# Designing a minibinder for the cytochrome c oxidase copper chaperone

The target is a metazoan cytochrome c oxidase copper chaperone.

Target sequence: MGQSNEKQESSSEAQPQEGDKKLKPCCACPETKKIRDACIMENGEEACLAQINAHKDCMRKLGFKV

Starting minibinder: NLKKFIRIIKEYVKEEPQMDEGLRRMYLRLLDTLENSKAETLEDILNDKILENMMAVIMLAMDKEEIVRLAAKEGVNADEYFARFQ

Computed backbone of the complex, before any changes:
């Protein structure tokens, strides 16, 4: 019962053509980037450490050194 | 050098083919605002919270290594800008 709001982990976060077409750090993880950016615009960078770290975590899953 | 740095970033954002179009549009709006502001130095940016937030979004969104490289071609030290944001 406690998982009713939790869907399965997304299997599409990895991009199948990273080795063939290199994904640039500026452009990976757009969803967490949008969330981070909105937080910073509204609250200032210092209030958004969780959102900044969530974006960094997404980047790390793709293999970027962040 | 602030306005020159902003123009360098603006060209990068216009030309980056992988950038999400919604983010590109937002970043260009922020960059236009920063370019047209009365701020002439990084300290001017840091003294205006709205401009500071815009600059933070821009600096965190960029590929640091590429921006440092592009800025150096124009004689701009990008490291001073990146050092002020997380």
């Amino acid at each position: 019962m406690g998982q009713s709001n939790e869907k399965q982990e997304s299997s599409s976060e990895a991009q199948p053509q990273e080795g063939d077409k290199k994904l640039k750090p500026c452009c990976a993880c757009p969803e967490t980037k949008k969330i981070r950016d909105a937080c910073i615009m509204e609250n200032g960078e210092e209030a958004c450490l969780a959102q900044i770290n969530a974006h960094k975590d997404c980047m790390r899953k793709l293999g970027f050194k962040v | 050098n602030l306005k020159k740095f902003i123009r360098i970033i603006k060209e990068y954002v216009k030309e980056e083919p992988q950038m999400d179009e919604g983010l590109r549009r937002m970043y260009l709006r922020l960059l236009d605002t920063l370019e047209n502001s009365k701020a002439e130095t990084l300290e001017d940016i840091l003294n205006d919270k709205i401009l500071e937030n815009m600059m933070a979004v821009i600096m965190l969104a960029m590929d640091k290594e590429e921006i440092v490289r592009l800025a150096a071609k124009e004689g701009v030290n990008a490291d001073e800008y990146f050092a002020r944001f997380q």

All structures and binding effects described here were computed, and none was measured.

## 1. K38S

The binder swap K38S was predicted to be harmless. Neither the lysine nor the serine made a lasting contact from this loop, so removing the positive charge probably mattered little to the target. The starting design remained the parent, the best design so far and the basis for the next swap.

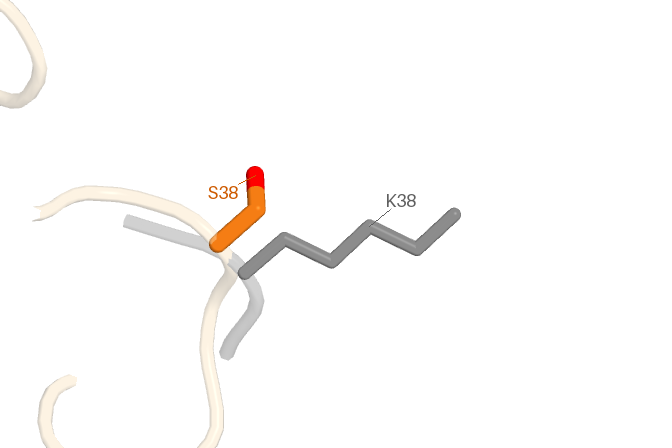
K38S is shown with the old side chain in gray and the new one in orange; target residues, blue in these close-ups, are too distant to appear here. The close-ups each come from a single predicted structure, whose polar contacts are dashed; the description keeps to bonds found in a majority of the models.

## 2. D79E

D79E, in helix 6 of the binder, left the predicted stability of the complex about the same. The swap lengthened an acidic side chain that did not engage the target in either form. Elsewhere, binder D20 settled against target P30 without evident benefit, and the parent was kept.

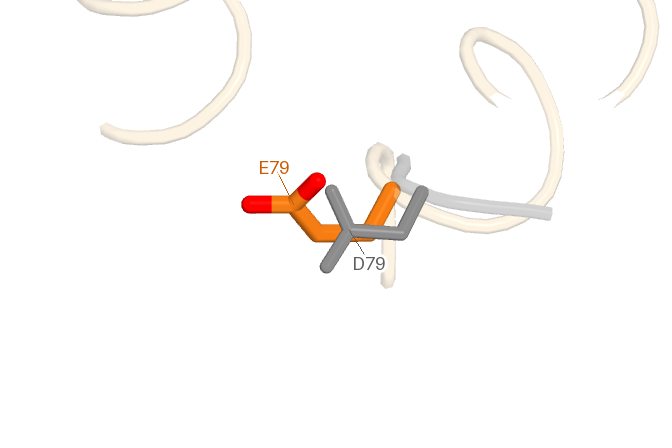
Binder swap D79E, with no target residue near enough to draw.

## 3. A61W

The A61W variant underperformed in silico and was dropped. In helix 4, the alanine had grazed target C26, K33 and R36, whereas the much larger tryptophan grazed only K33. Binder D20 gained packing on target P30, but binder Q18 lost its packing on target K24. Target E45 also lost its packing with binder L60 and its hydrogen bond to the backbone of binder Q86. The bulky ring may have disturbed how the binder sat.

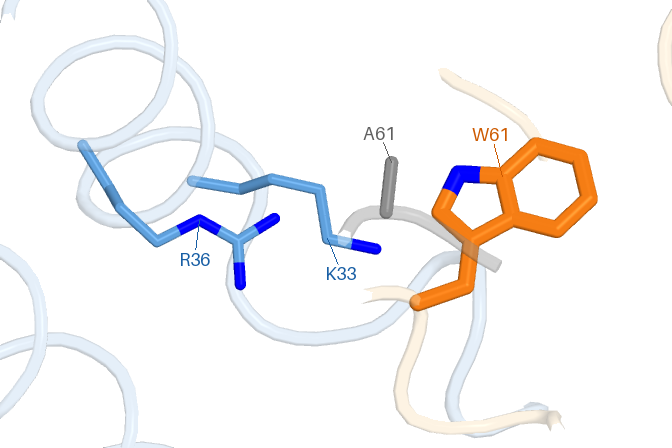
Binder swap A61W beside target K33 and R36.

## 4. E52K

Reversing a charge in helix 4 with E52K was predicted to stabilize the complex. Neither side chain held a steady target contact in this comparison, but the surroundings shifted. Binder L60 gained packing on target I52, while binder Q86 gained packing on target L49 and a hydrogen bond from its own backbone to target K56. The salt bridge between binder K49 and target E46 was lost.

A positive charge plausibly suited a helix lying near the target's acidic E45 and E46 better than a negative one. This variant became the parent.

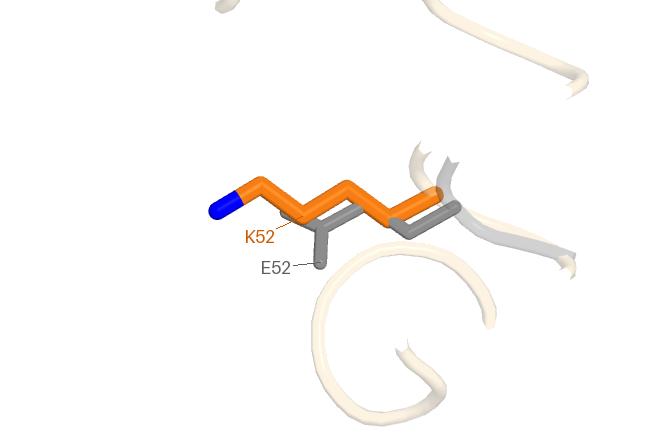
Binder swap E52K, with no target residue within drawing range.

## 5. Y27R

Y27R, in helix 2, was predicted to be harmful. The tyrosine had packed against target D37 and hydrogen-bonded to it. Arginine formed a salt bridge with D37, but also brought its positive charge close to target R36. Packing was lost between binder E16 and target C27, binder L23 and target K34, and binder M26 and target D37. Repulsion and the missing ring may have outweighed the new ion pair, and the tyrosine stayed.

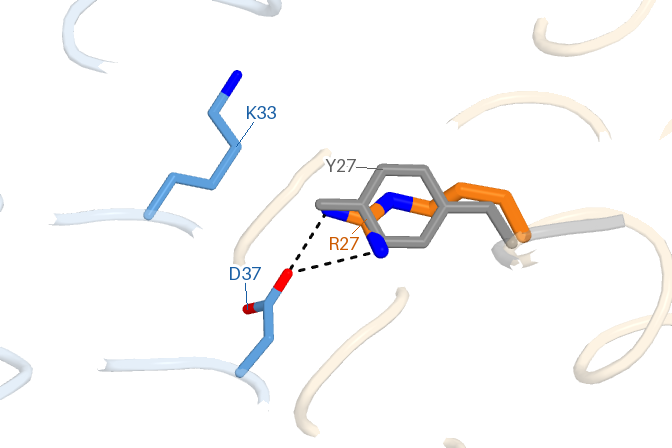
Binder swap Y27R with target K33 and D37.

## 6. I50T

I50T made no appreciable difference in silico. Although the position lay in helix 4, neither isoleucine nor the smaller, more polar threonine was in steady contact with the target. Belonging to an interface helix did not make a residue part of the interface. The parent was unchanged.

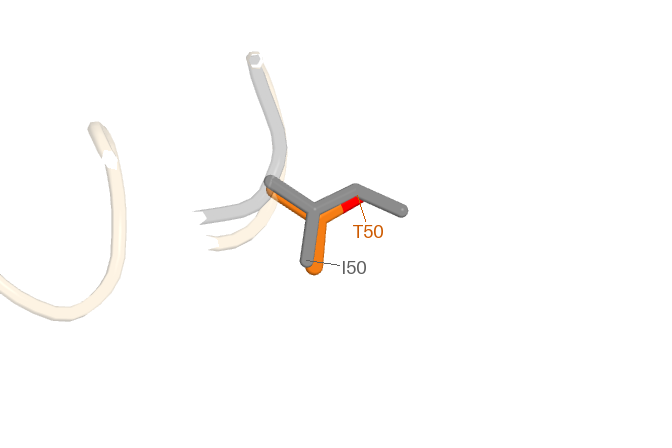
Binder swap I50T, with no target residue close enough to show.

## 7. Q86F

Q86F, at the binder's C terminus, was predicted to destabilize the complex severely. The glutamine had packed on target E45, L49 and I52, and its backbone had hydrogen-bonded to target E45 and K56. Phenylalanine kept only the packing on E45. Binder L60, D63 and F85 also lost their packing on target I52, P25 and E45, respectively.

Because the lost hydrogen bonds belonged to the backbone, the ring probably acted by displacing the end of the chain. The swap was rejected.

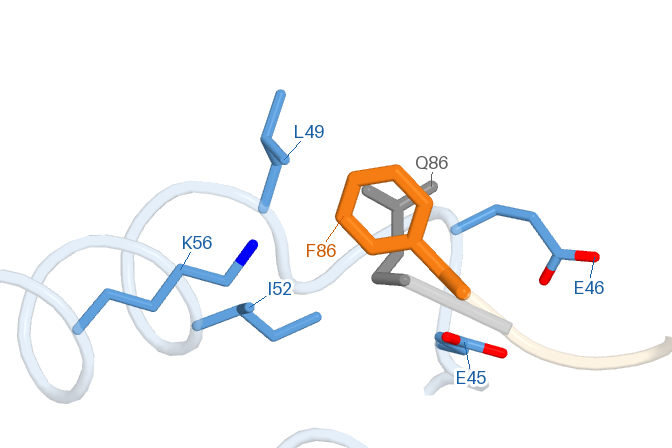
Binder swap Q86F among target E45, E46, L49, I52 and K56.

## 8. L60F

The helix 4 variant L60F underperformed by a wide margin in silico. Like leucine, phenylalanine hydrogen-bonded to target R36 through its backbone and packed on target R36, E45 and I52. It also reached target I40, and binder Y27 gained packing on target K33.

However, binder A56 and F85 came away from target E45, and binder Q86 from target L49. The larger ring seemed to gain its contacts at its neighbors' expense, and the leucine was retained.

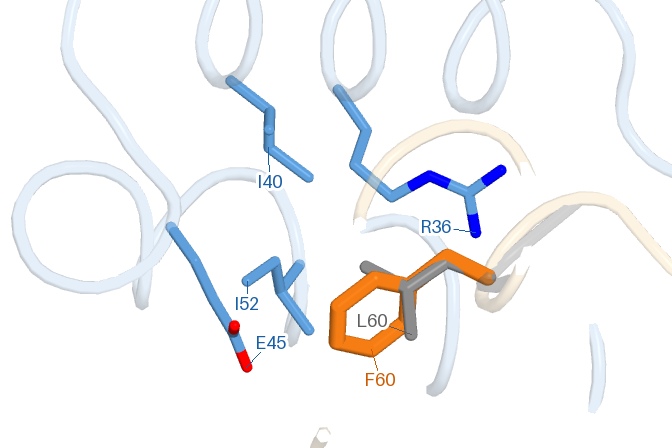
Binder swap L60F against target R36, I40, E45 and I52.

## 9. L60M

L60M was also predicted to be harmful, though less so than L60F, and was discarded. Methionine reproduced the leucine's contacts with target R36, E45 and I52. Yet binder F85 lost its packing on target E45, and binder Q86 its packing on target L49 and I52. Both replacements at position 60 loosened the binder's C terminus, suggesting that leucine's compact, branched shape mattered beyond its greasiness.

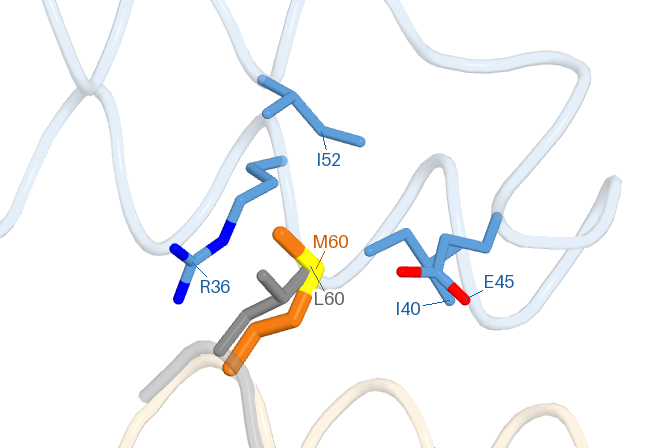
Binder swap L60M against target R36, I40, E45 and I52.

## 10. Y27V

A large destabilization of the complex was predicted for Y27V. Valine, short and without a hydroxyl, replaced neither the tyrosine's hydrogen bond to target D37 nor its packing there. Binder E16, Q18 and L23 also lost packing on target C27, L23 and K34, respectively, so the disturbance extended to the loop before helix 2. The parent stood.

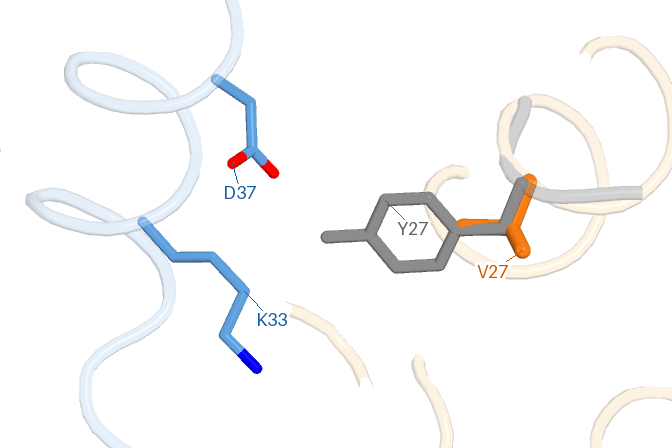
Binder swap Y27V near target K33 and D37.

## 11. Y27A

Y27A underperformed in silico, although by less than Y27V, and was not kept. Alanine likewise gave up the hydrogen bond and packing with target D37. Binder L23, M26 and L60 lost packing on target K34, D37 and I52, respectively. The contacts did not clearly explain why valine fared worse, though its branching next to the backbone generally suits a helix less well than alanine does.

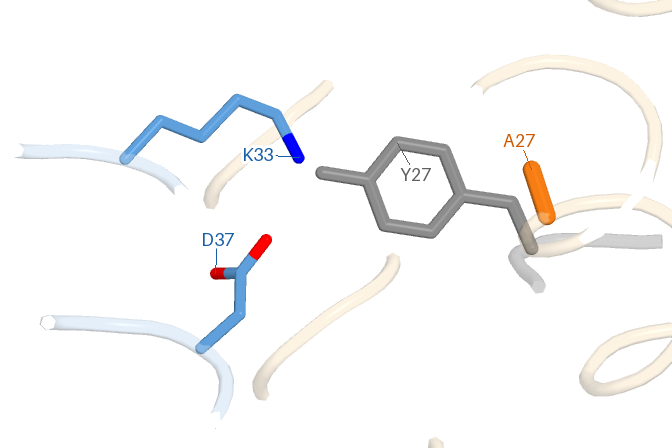
Binder swap Y27A near target K33 and D37.

## 12. D20E

D20E, in the loop before helix 2, was predicted to be helpful. The aspartate had formed a salt bridge with target K34 in the starting design, but only brushed it in the parent, and the longer glutamate made no steady target contact. Binder M19 gained packing on target C26, while binder E16, L23 and M26 lost packing on target C27, K34 and D37, respectively.

The loop may have settled differently, but these contacts did not account for the gain. The variant, carrying both E52K and D20E, became the parent.

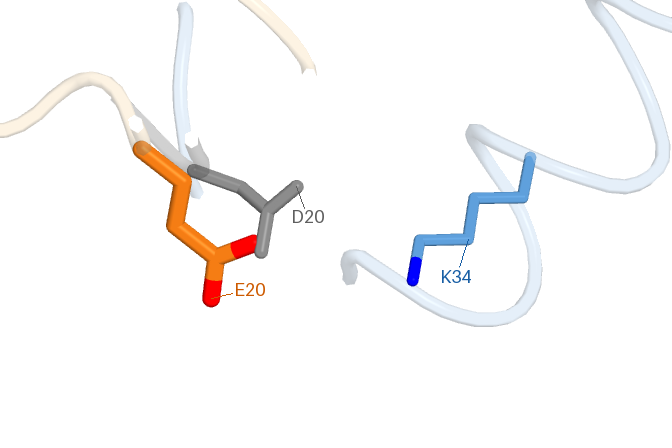
Binder swap D20E near target K34.

## 13. L30Q

L30Q was predicted to be very harmful. From helix 2, the leucine had packed on target M41, a good match between nonpolar side chains. The polar glutamine hardly reached M41, and binder Y27 lost its hydrogen bond to target D37. L30 probably both covered the methionine and helped position the tyrosine a turn away, and it stayed in the parent.

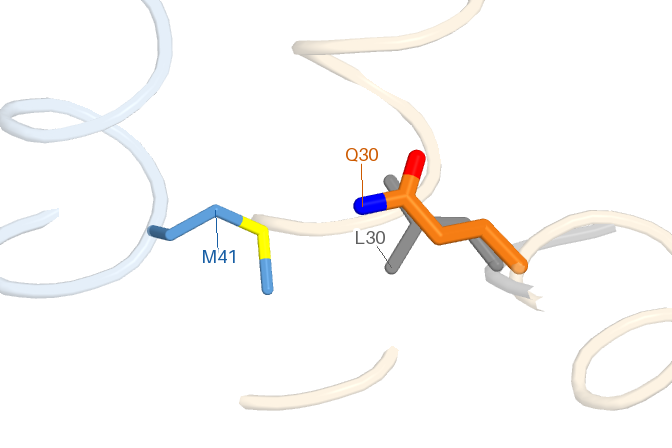
Binder swap L30Q beside target M41.

## 14. Y27D

The Y27D variant underperformed its parent in silico and was set aside. Aspartate made no lasting target contact, so the hydrogen bond to target D37 vanished. Binder L30 lost its packing on target M41, although binder N53 gained some there. A short acid was an unlikely partner for another acid. Together, the swaps at position 27 suggested a need for tyrosine's combination of reach, ring and uncharged hydrogen-bond donor.

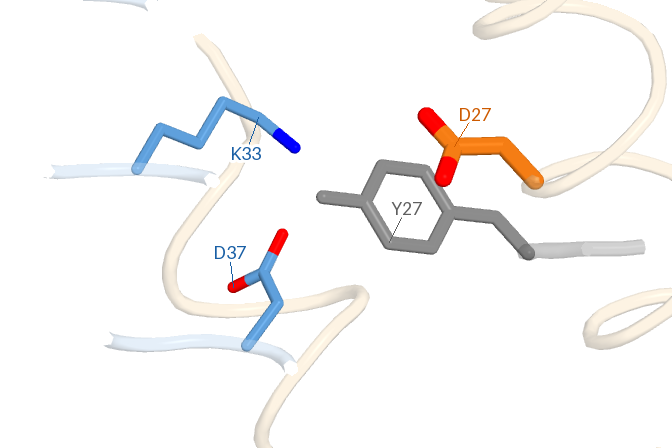
Binder swap Y27D near target K33 and D37.

## 15. E16F

E16F was predicted to destabilize the complex greatly. This loop glutamate had formed a salt bridge with target K24 and packed on target K24 and C26, whereas phenylalanine kept only the C26 contact. Binder Q18 also lost its hydrogen bond to the backbone of target K22 and its packing on target L23 and C27. The salt bridge probably helped hold the binder and target loops together. The swap was not carried forward.

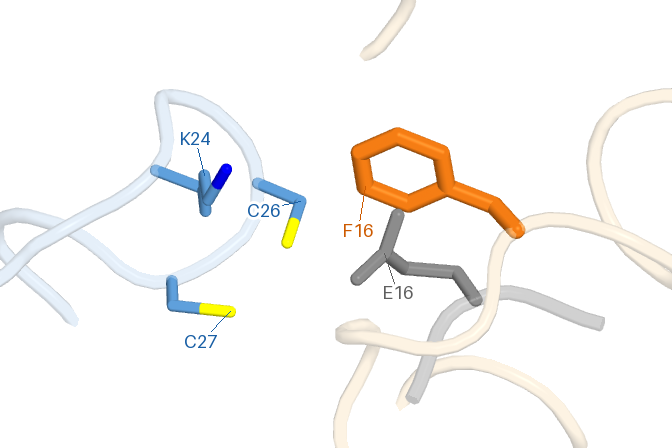
Binder swap E16F with target K24, C26 and C27.

## 16. N53H

N53H, in helix 4, was predicted to be harmless but offered no clear gain. The asparagine had packed on target I40 and hydrogen-bonded to its backbone. Histidine kept that bond, added another to the backbone of target M41, and shifted its packing to target M41, N43 and G44. Preserving the bond to I40 seemed to matter more than broadening the contact. The parent remained in place.

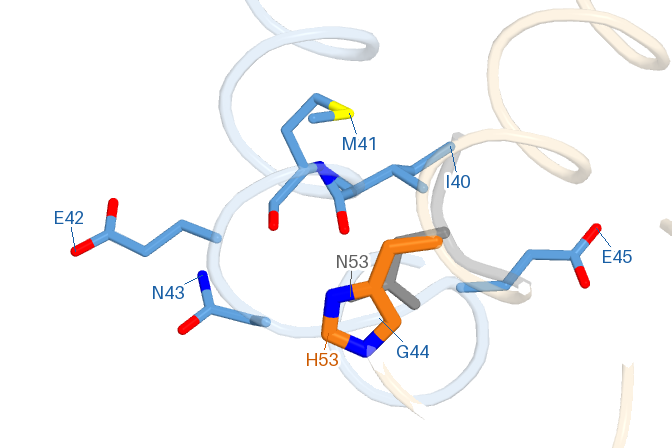
Binder swap N53H alongside target I40, M41 and E42 through E45.

## 17. N53M

With N53M, the binder underperformed in silico. Methionine packed on target M41 and G44, much as histidine had, but lost the hydrogen bond to the backbone of target I40. Since asparagine and histidine can both donate such a bond and methionine cannot, that loss was the likely cause. The asparagine was kept.

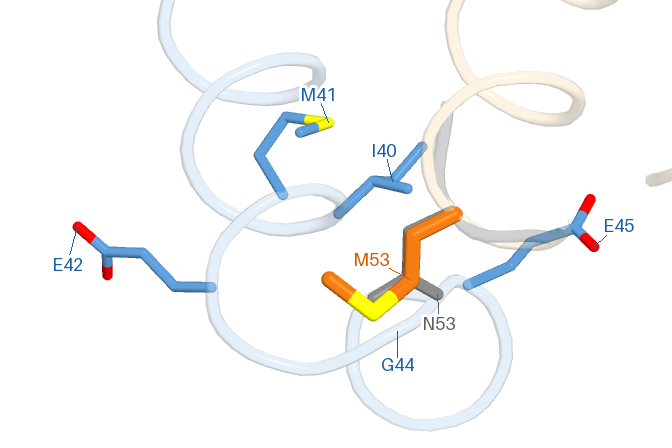
Binder swap N53M alongside target I40, M41, E42, G44 and E45.

## The best design and what the target wants

The best design carried E52K and D20E, and it far outperformed the starting design in silico.

Final sequence: NLKKFIRIIKEYVKEEPQMEEGLRRMYLRLLDTLENSKAETLEDILNDKILKNMMAVIMLAMDKEEIVRLAAKEGVNADEYFARFQ

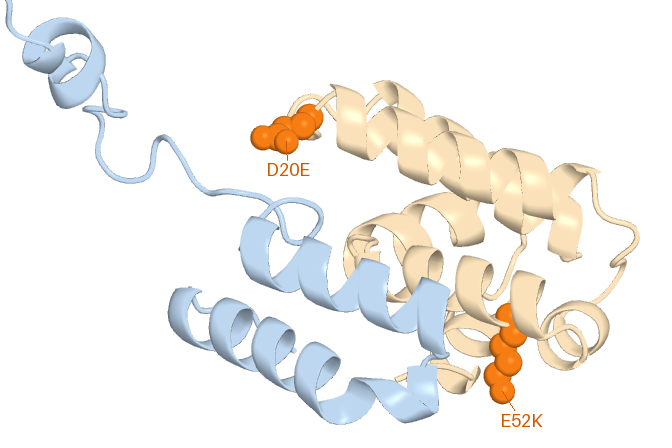
The final complex, with the target in pale blue, the binder in pale orange and the side chains that differ from the start as orange spheres.

The final interface was predicted with confidence. In it, binder K52 formed a salt bridge with target E46, a contact not seen when the swap was first made.

At the target's loop from K22 to C27, the predictions favored an acid at binder position 16 to pair with target K24, with binder Q18 hydrogen-bonding to the target backbone nearby. They also preferred glutamate to aspartate at binder position 20, for reasons that remained unclear.

Along the target helix bearing R36, D37, I40 and M41, they favored tyrosine at binder position 27 to bond with D37, nonpolar leucine at 30 to cover M41, and a hydrogen-bond donor at 53 for the backbone of I40. Binder M54 and V57 added nonpolar packing, though neither was varied. Around target E45, E46, L49, I52 and K56, they favored lysine at binder position 52, leucine at 60 and a terminal glutamine at 86.

The predictions argued against aromatic bulk at binder positions 16, 60, 61 and 86, methionine at 53 or 60, a polar glutamine at 30, and small or charged residues at 27. The swaps at 38, 50 and 79, which made no steady target contact, were tolerated. Overall, the predictions favored preserving the fitted side chains of the interface and adjusting charge and length at its edges.